# Substitutions in a minibinder against a Triticinae expansin

The target was an expansin from Triticinae, possibly a single domain of it.

Target sequence: MRFTINGNDYFELVTVANVGGSGVVSQMWIKGSKTNWMVMSRNWGASWQSNAYLNGQSLSFKVQTDDGRVVMADNVAPSNWWFGGTYTSWQQF

Starting binder: SERARVIELVELLLTFLEMVYEVLEREGASEDILNKIDNYYNKLDAVAGDKELVIKNTKELIKVVKEMDIPEILRDYIVQELKEFIEHVRQ

Here is the predicted structure of the unmutated complex.
């Protein structure tokens, strides 16, 4: 799966590509290296938002598809990630 | 149904407005700005399922946000997302 991280200093906007299984993402969570898992909010355009300040932290994601299966991509984005970056995990449904 | 689809879209919009409120409050936006977000949250909740009223109130909110004394990057983001929301409702 590929994770594209957009946004700015106020929020992260994440999109996910190459999702296997049903291909329909129903929930996402984000974790920084210094945080716990935090639920993300979907918008109407398939982006997932977090308001947490995560600059300088490596990022992990949980992806749930609409059939209830969950995949965790641990430390997919390195601590030097930046907005506009795309990061690939070998984790898949 | 069309009504059910618009209700679901408004649920996403209400969640977005909660996230906007949280960011603006954290960044020290005035009570007047925060109250305007909260007022449109309640207006949109009250008309959820009425496609034309949802579009009307969202267009009014866009005008209000354009006049807010908030960082340009936040203002532009909120306005862009609300315009895209209207496009989704019209589909």
């Amino acid at each position: 799966m590929r994770f594209t991280i957009n946004g700015n200093d106020y929020f992260e906007l994440v999109t996910v590509a190459n999702v296997g299984g049903s291909g329909v993402v129903s929930q996402m969570w984000i974790k920084g290296s210094k945080t716990n898992w935090m639920v993300m909010s979907r918008n109407w355009g398939a982006s997932w938002q977090s308001n947490a300040y995560l600059n300088g932290q490596s990022l992990s994601f949980k992806v749930q598809t609409d059939d209830g299966r969950v995949v965790m991509a641990d430390n997919v984005a390195p601590s030097n990630w930046w907005f506009g970056g795309t990061y690939t995990s070998w984790q898949q449904f | 149904s069309e009504r059910a689809r618009v209700i679901e879209l408004v649920e996403l919009l209400l969640t977005f407005l909660e996230m906007v409120y949280e960011v603006l409050e954290r960044e020290g936006a005035s009570e007047d700005i925060l109250n305007k977000i909260d007022n449109y949250y309640n207006k949109l909740d009250a008309v959820a399922g009425d496609k034309e009223l949802v579009i009307k109130n969202t267009k009014e909110l866009i005008k209000v946000v354009k006049e807010m004394d908030i960082p340009e990057i936040l203002r532009d983001y909120i306005v862009q997302e609300l315009k895209e929301f209207i496009e989704h409702v019209r589909q």

All structures and effects on binding described here came from computational prediction, not from experiment.

## 1. V23S

Predicted affinity decreased with V23S, so the starting design remained the parent, the best design so far. Val23, in the binder's helix 1, had packed against the target's Tyr10 and Asn51. Serine only grazed these and Phe11, probably because a small polar side chain covers an aromatic surface poorly.

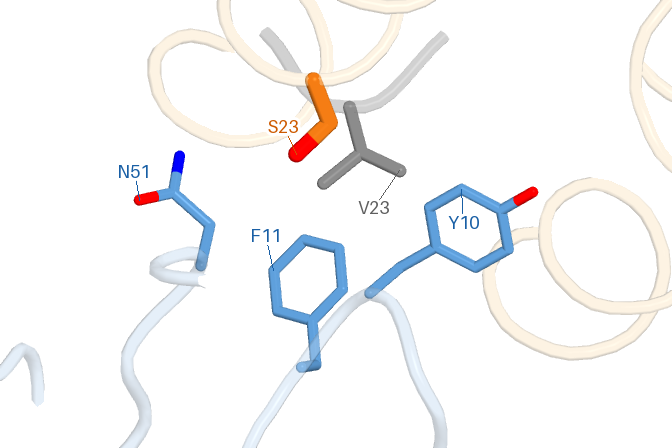
V23S near the target's Tyr10, Phe11 and Asn51, with the old side chain gray, the new one orange and target residues blue. These views use one predicted model apiece and draw its polar contacts as dashes; some don't hold up in repeat predictions, and the text doesn't count them.

## 2. L9N and V23F

Together, L9N and V23F caused a large drop in predicted affinity. In helix 1, Leu9 had only brushed the target's Trp44, while Val23 lay against Tyr10 and Asn51. The variant could not be placed reliably on the target. Phenylalanine may have crowded the interface, or asparagine may have weakened the helix.

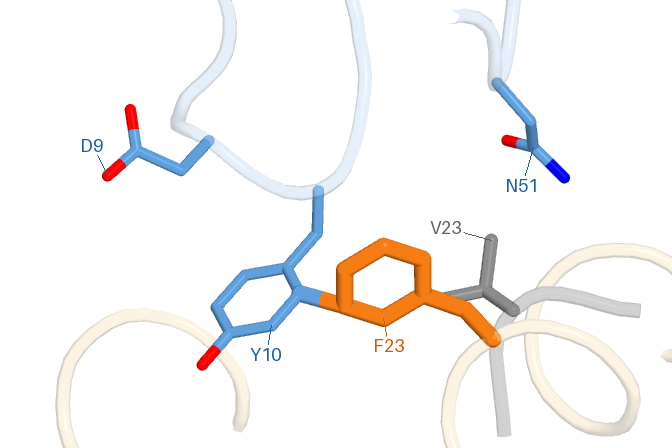
V23F with the target's Asp9, Tyr10 and Asn51.

## 3. V23L and E81K

The combination of V23L and E81K was predicted to be deleterious. Leucine kept valine's contacts with the target's Tyr10 and Asn51. In helix 4, lysine retained Glu81's packing and backbone hydrogen bond with the target's Trp44, but lost its hydrogen bond to Asn43. Either the charge reversal or the larger side chain at 23 could have been responsible.

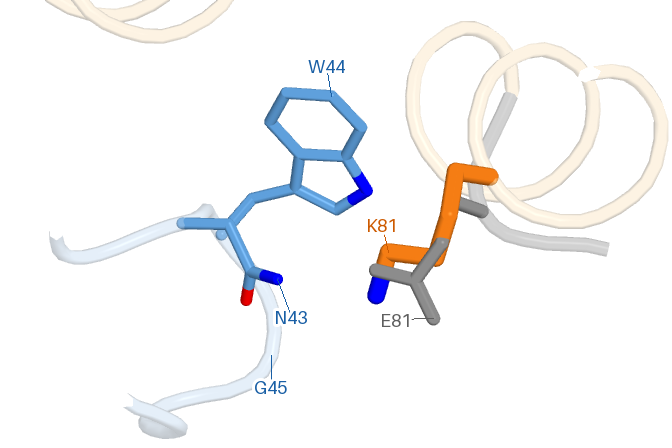
E81K beside the target's Asn43, Trp44 and Gly45.

## 4. L13Y

L13Y lowered predicted affinity. The binder's Leu13, in helix 1, had packed against the target's Trp44, whereas tyrosine hardly reached it. The longer, rigid side chain apparently could not fit against the indole ring as leucine did.

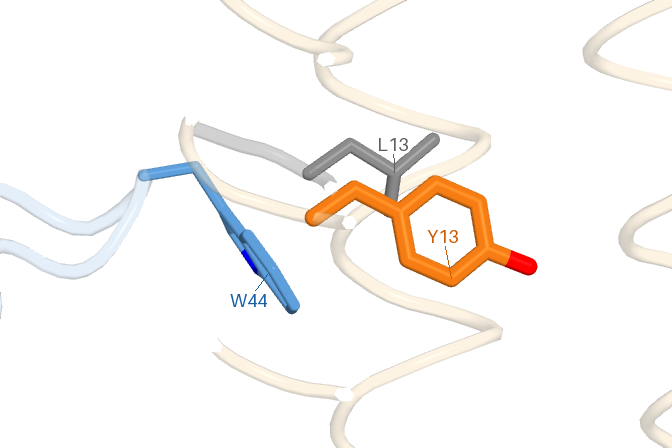
L13Y next to the target's Trp44.

## 5. L13M and L74F

Pairing L13M with L74F was also predicted to be deleterious. Methionine still met the target's Trp44, and phenylalanine in helix 4 still met Tyr10 and Phe11. However, the binder's Tyr77 lost contact with the target's Leu13. Both substitutions preserved hydrophobicity, which suggests that shape mattered at one or both sites.

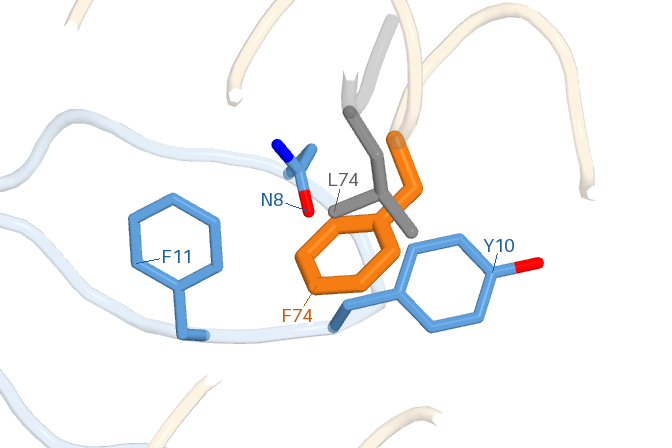
L74F with the target's Asn8, Tyr10 and Phe11.

## 6. L74E and E81Q

Predicted affinity fell sharply with L74E and E81Q, and no dependable binding pose emerged. Leu74 had rested on the target's Tyr10 and Phe11, where a carboxylate would give up water with little compensation. That is a plausible cause, although glutamine might also have disturbed Glu81's contacts with the target's Asn43 and Trp44.

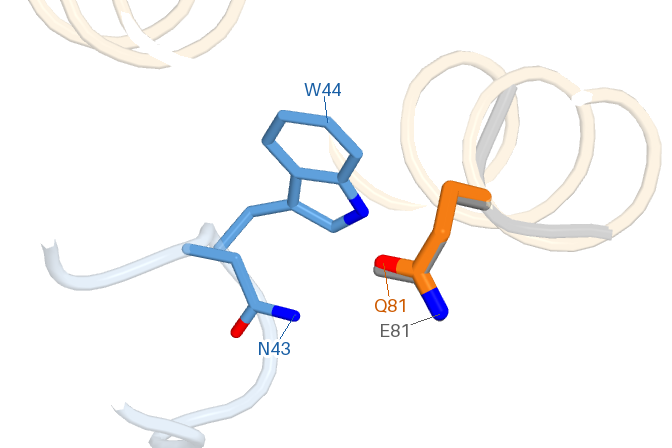
E81Q near the target's Asn43 and Trp44, with the variant superimposed on the parent's pose.

## 7. Y77T and E81Y

Y77T with E81Y was predicted to be roughly neutral, and the parent stayed. In helix 4, Tyr77 had packed on the target's Phe11 and Leu13 and hydrogen-bonded to Gln49. Threonine kept only Phe11 and formed a hydrogen bond to Asn8. Tyr81 packed on the target's Trp44 without glutamate's hydrogen bonds.

Helix 1 contacts also changed: Phe16 left the target's Trp44 for Phe11 and Gln49, and the binder's Leu13 lost Trp44 too. Gains and losses may have cancelled.

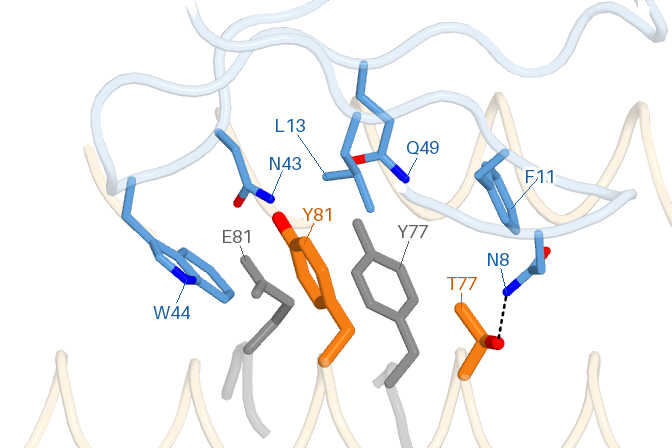
Y77T and E81Y among the target's Asn8, Phe11, Leu13, Asn43, Trp44 and Gln49.

## 8. F16S and E27R

F16S and E27R were jointly predicted to be strongly deleterious. In helix 1, Phe16 had packed against the target's Trp44 and Glu27 against Tyr10, but the variant had no trustworthy pose. Replacing a large ring with serine probably removed substantial hydrophobic packing, though the charge reversal may have contributed.

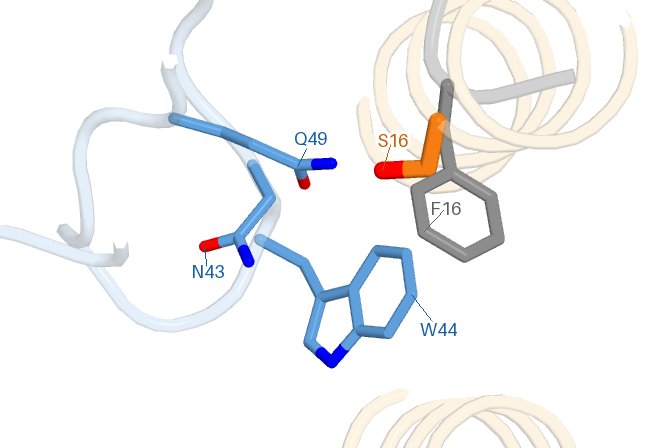
F16S with the target's Asn43, Trp44 and Gln49.

## 9. F85Y and H88Q

Predicted affinity increased with F85Y and H88Q, and this variant became the parent. Both helix 4 positions packed against the target's Trp44 before and after. Elsewhere, the binder's Phe16, Met19 and Val23 gained contact with the target's Phe11, while hydrogen bonds from Arg26 to the target's Tyr10 backbone and from Glu81 to its Asn43 disappeared.

Better coverage of Phe11 may have helped, but similar contacts arose in variants 1 and 7 without a net gain. Neither substitution could be credited alone.

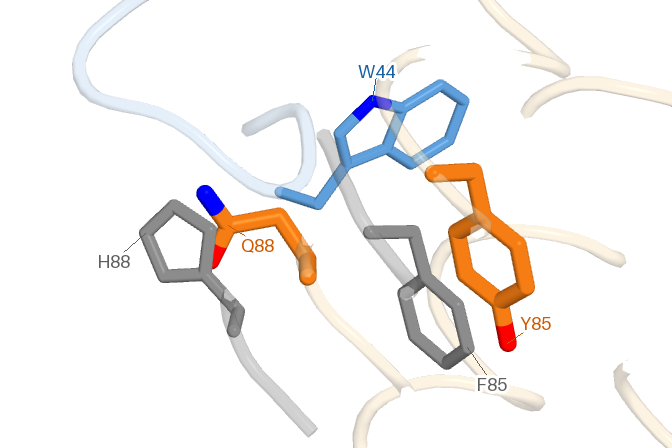
F85Y and H88Q around the target's Trp44.

## 10. I73E

With I73E, predicted affinity decreased. Ile73, in helix 4, had packed against the target's Asn8. Glutamate kept that contact and added Tyr10, but brought its negative charge close to the target's Asp9. Repulsion probably outweighed the extra packing.

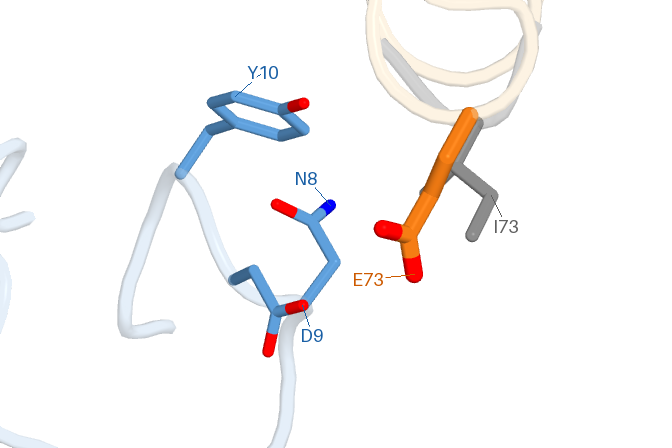
I73E beside the target's Asn8, Asp9 and Tyr10.

## 11. Y77F

Y77F was predicted to be beneficial and was carried forward into the new parent. Removing the hydroxyl eliminated the hydrogen bond to the target's Gln49, while the ring stayed on the target's Phe11 and Leu13. The binder's Leu74 also lost contact with Phe11, so added contacts did not explain the gain. Perhaps the hydrogen bond had not repaid the cost of stripping water from the hydroxyl.

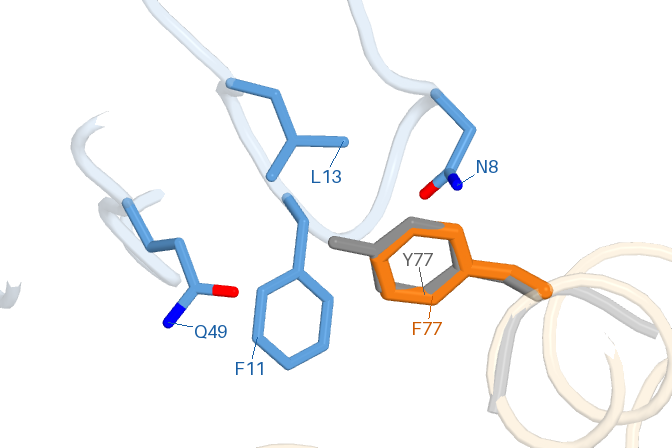
Y77F with the target's Asn8, Phe11, Leu13 and Gln49.

## 12. R26L and Q88F

Combining R26L with Q88F reduced predicted affinity. Arg26, in helix 1, had hydrogen-bonded to the backbone of the target's Asn51, which a leucine side chain cannot do, and Leu26 made no lasting contact. Phe88 covered the target's Trp44 and Gly45, while the binder's Glu81 lost its backbone hydrogen bond to Trp44. The added packing may have been too little to replace the polar contacts.

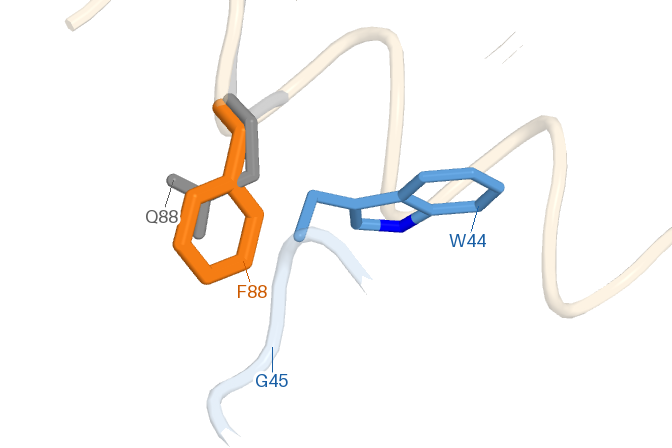
Q88F against the target's Trp44 and Gly45.

## 13. E22K

The charge reversal E22K was predicted to be deleterious. Glu22, in helix 1, had hydrogen-bonded to the target's Asn51, which lysine scarcely touched. Carboxylate can accept a hydrogen bond and lysine's ammonium cannot, so this site probably favored an acceptor. Glu81's backbone bond to the target's Trp44 also disappeared, although Leu74 regained the target's Phe11.

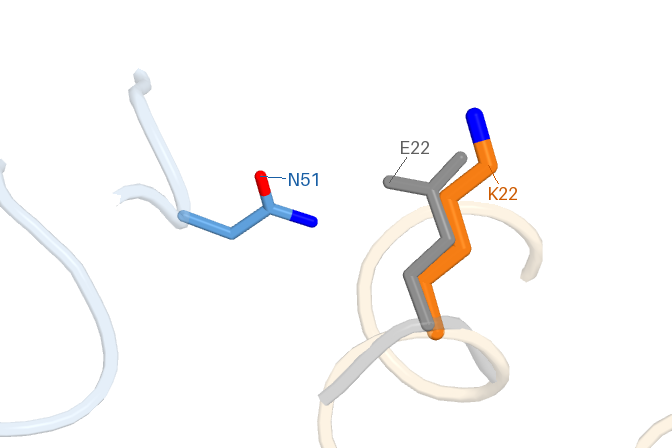
E22K near the target's Asn51.

## 14. E81D

Predicted affinity went down with E81D. Aspartate packed against the target's Trp44 but lacked Glu81's backbone hydrogen bond to it. The contacts gave no firm explanation, although the shorter side chain may have positioned its charge less well, and aspartate is less favorable in helices.

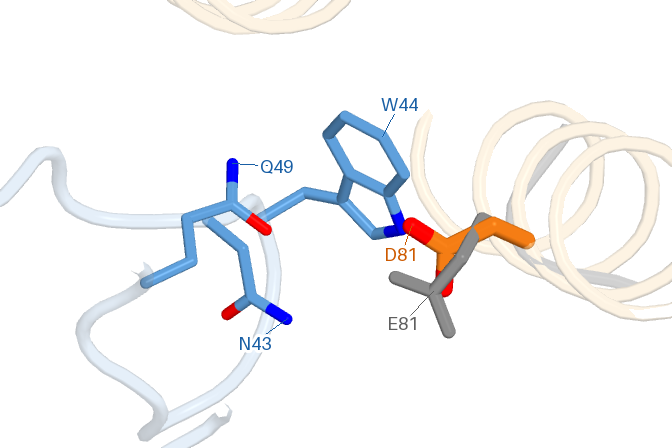
E81D with the target's Asn43, Trp44 and Gln49.

## 15. P71E and L74N

A large decrease in predicted affinity followed P71E and L74N, leaving the binding pose uncertain. The binder's loop residue Pro71 and nearby Leu74 had both packed on the target's Tyr10. Making them polar probably removed that ring's hydrophobic cover. This echoed variant 6, though neither variant isolated position 74.

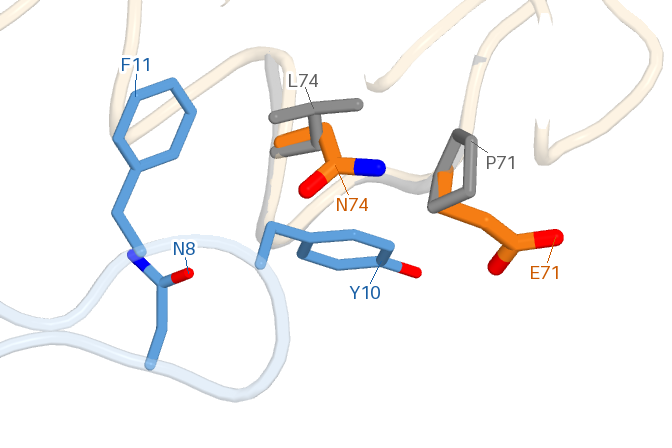
P71E and L74N near the target's Asn8, Tyr10 and Phe11, with the variant overlaid on the parent's pose.

## 16. P71D and F77L

P71D together with F77L was predicted to be deleterious. Aspartate preserved proline's packing on the target's Tyr10 and added a hydrogen bond to it. Leucine kept the target's Phe11 but no longer reached its Leu13. Reduced packing, a more flexible loop or an acid near the target's Asp9 could each have contributed.

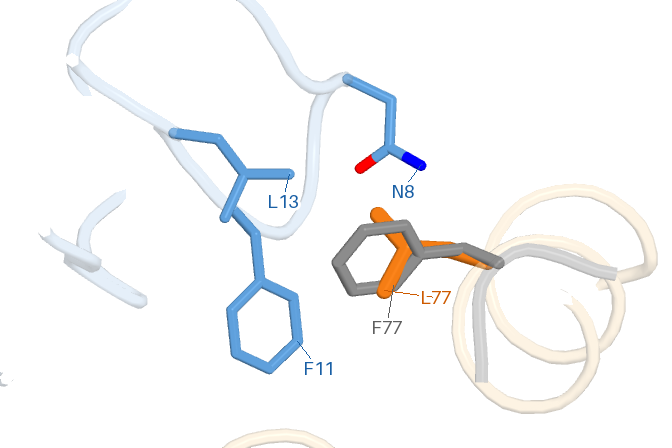
F77L with the target's Asn8, Phe11 and Leu13.

## 17. E8Q

E8Q left predicted affinity essentially unchanged and was not retained. Glu8, in helix 1, had formed a salt bridge with the target's Arg42, whereas glutamine made no persistent contact. Glu81's backbone bond to the target's Trp44 was lost as well. Both interactions apparently contributed little, as is common for polar contacts that compete with water.

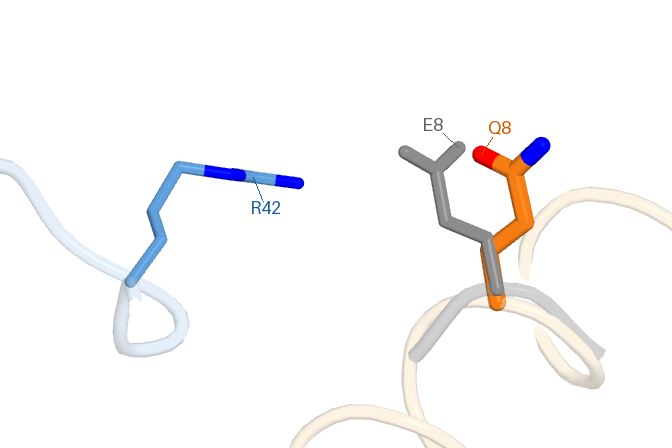
E8Q beside the target's Arg42.

## The final design

The best design was variant 11, carrying Y77F, F85Y and H88Q. Its interface was modelled with confidence, and its predicted affinity was far higher than that of the starting design.

Final binder: SERARVIELVELLLTFLEMVYEVLEREGASEDILNKIDNYYNKLDAVAGDKELVIKNTKELIKVVKEMDIPEILRDFIVQELKEYIEQVRQ

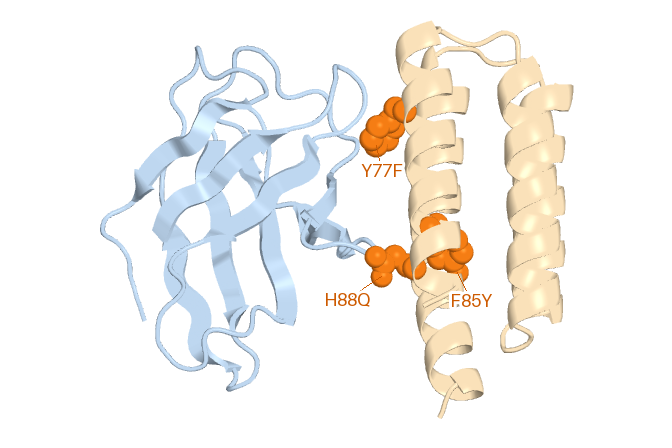
The final complex, with the target pale blue, the binder pale orange and side chains that differ from the start as orange spheres.

## What this target wants from a binder

The predictions favored well-fitted packing on two aromatic regions of the target. Trp44 was covered by the binder's Leu12, Leu13, Phe16, Tyr85 and Gln88, the last two favored as a pair. The target's Tyr10 and Phe11 were covered mainly by the binder's Phe16, Met19, Val23, Pro71, Leu74 and Phe77. Leucine suited position 13, valine suited 23, and an aromatic ring without a hydroxyl suited 77.

Among polar contacts, the predictions supported an acceptor at binder position 22 for the target's Asn51 and, less certainly, a donor at 26 for its backbone. Glutamate was preferred to aspartate at 81, while the salt bridge from position 8 appeared dispensable.

The predictions argued against an acid at binder position 73, near the target's Asp9, and against serine at 23 or tyrosine at 13. Polar replacements at 16, 71 and 74 also appeared risky, although each was tested only alongside another substitution.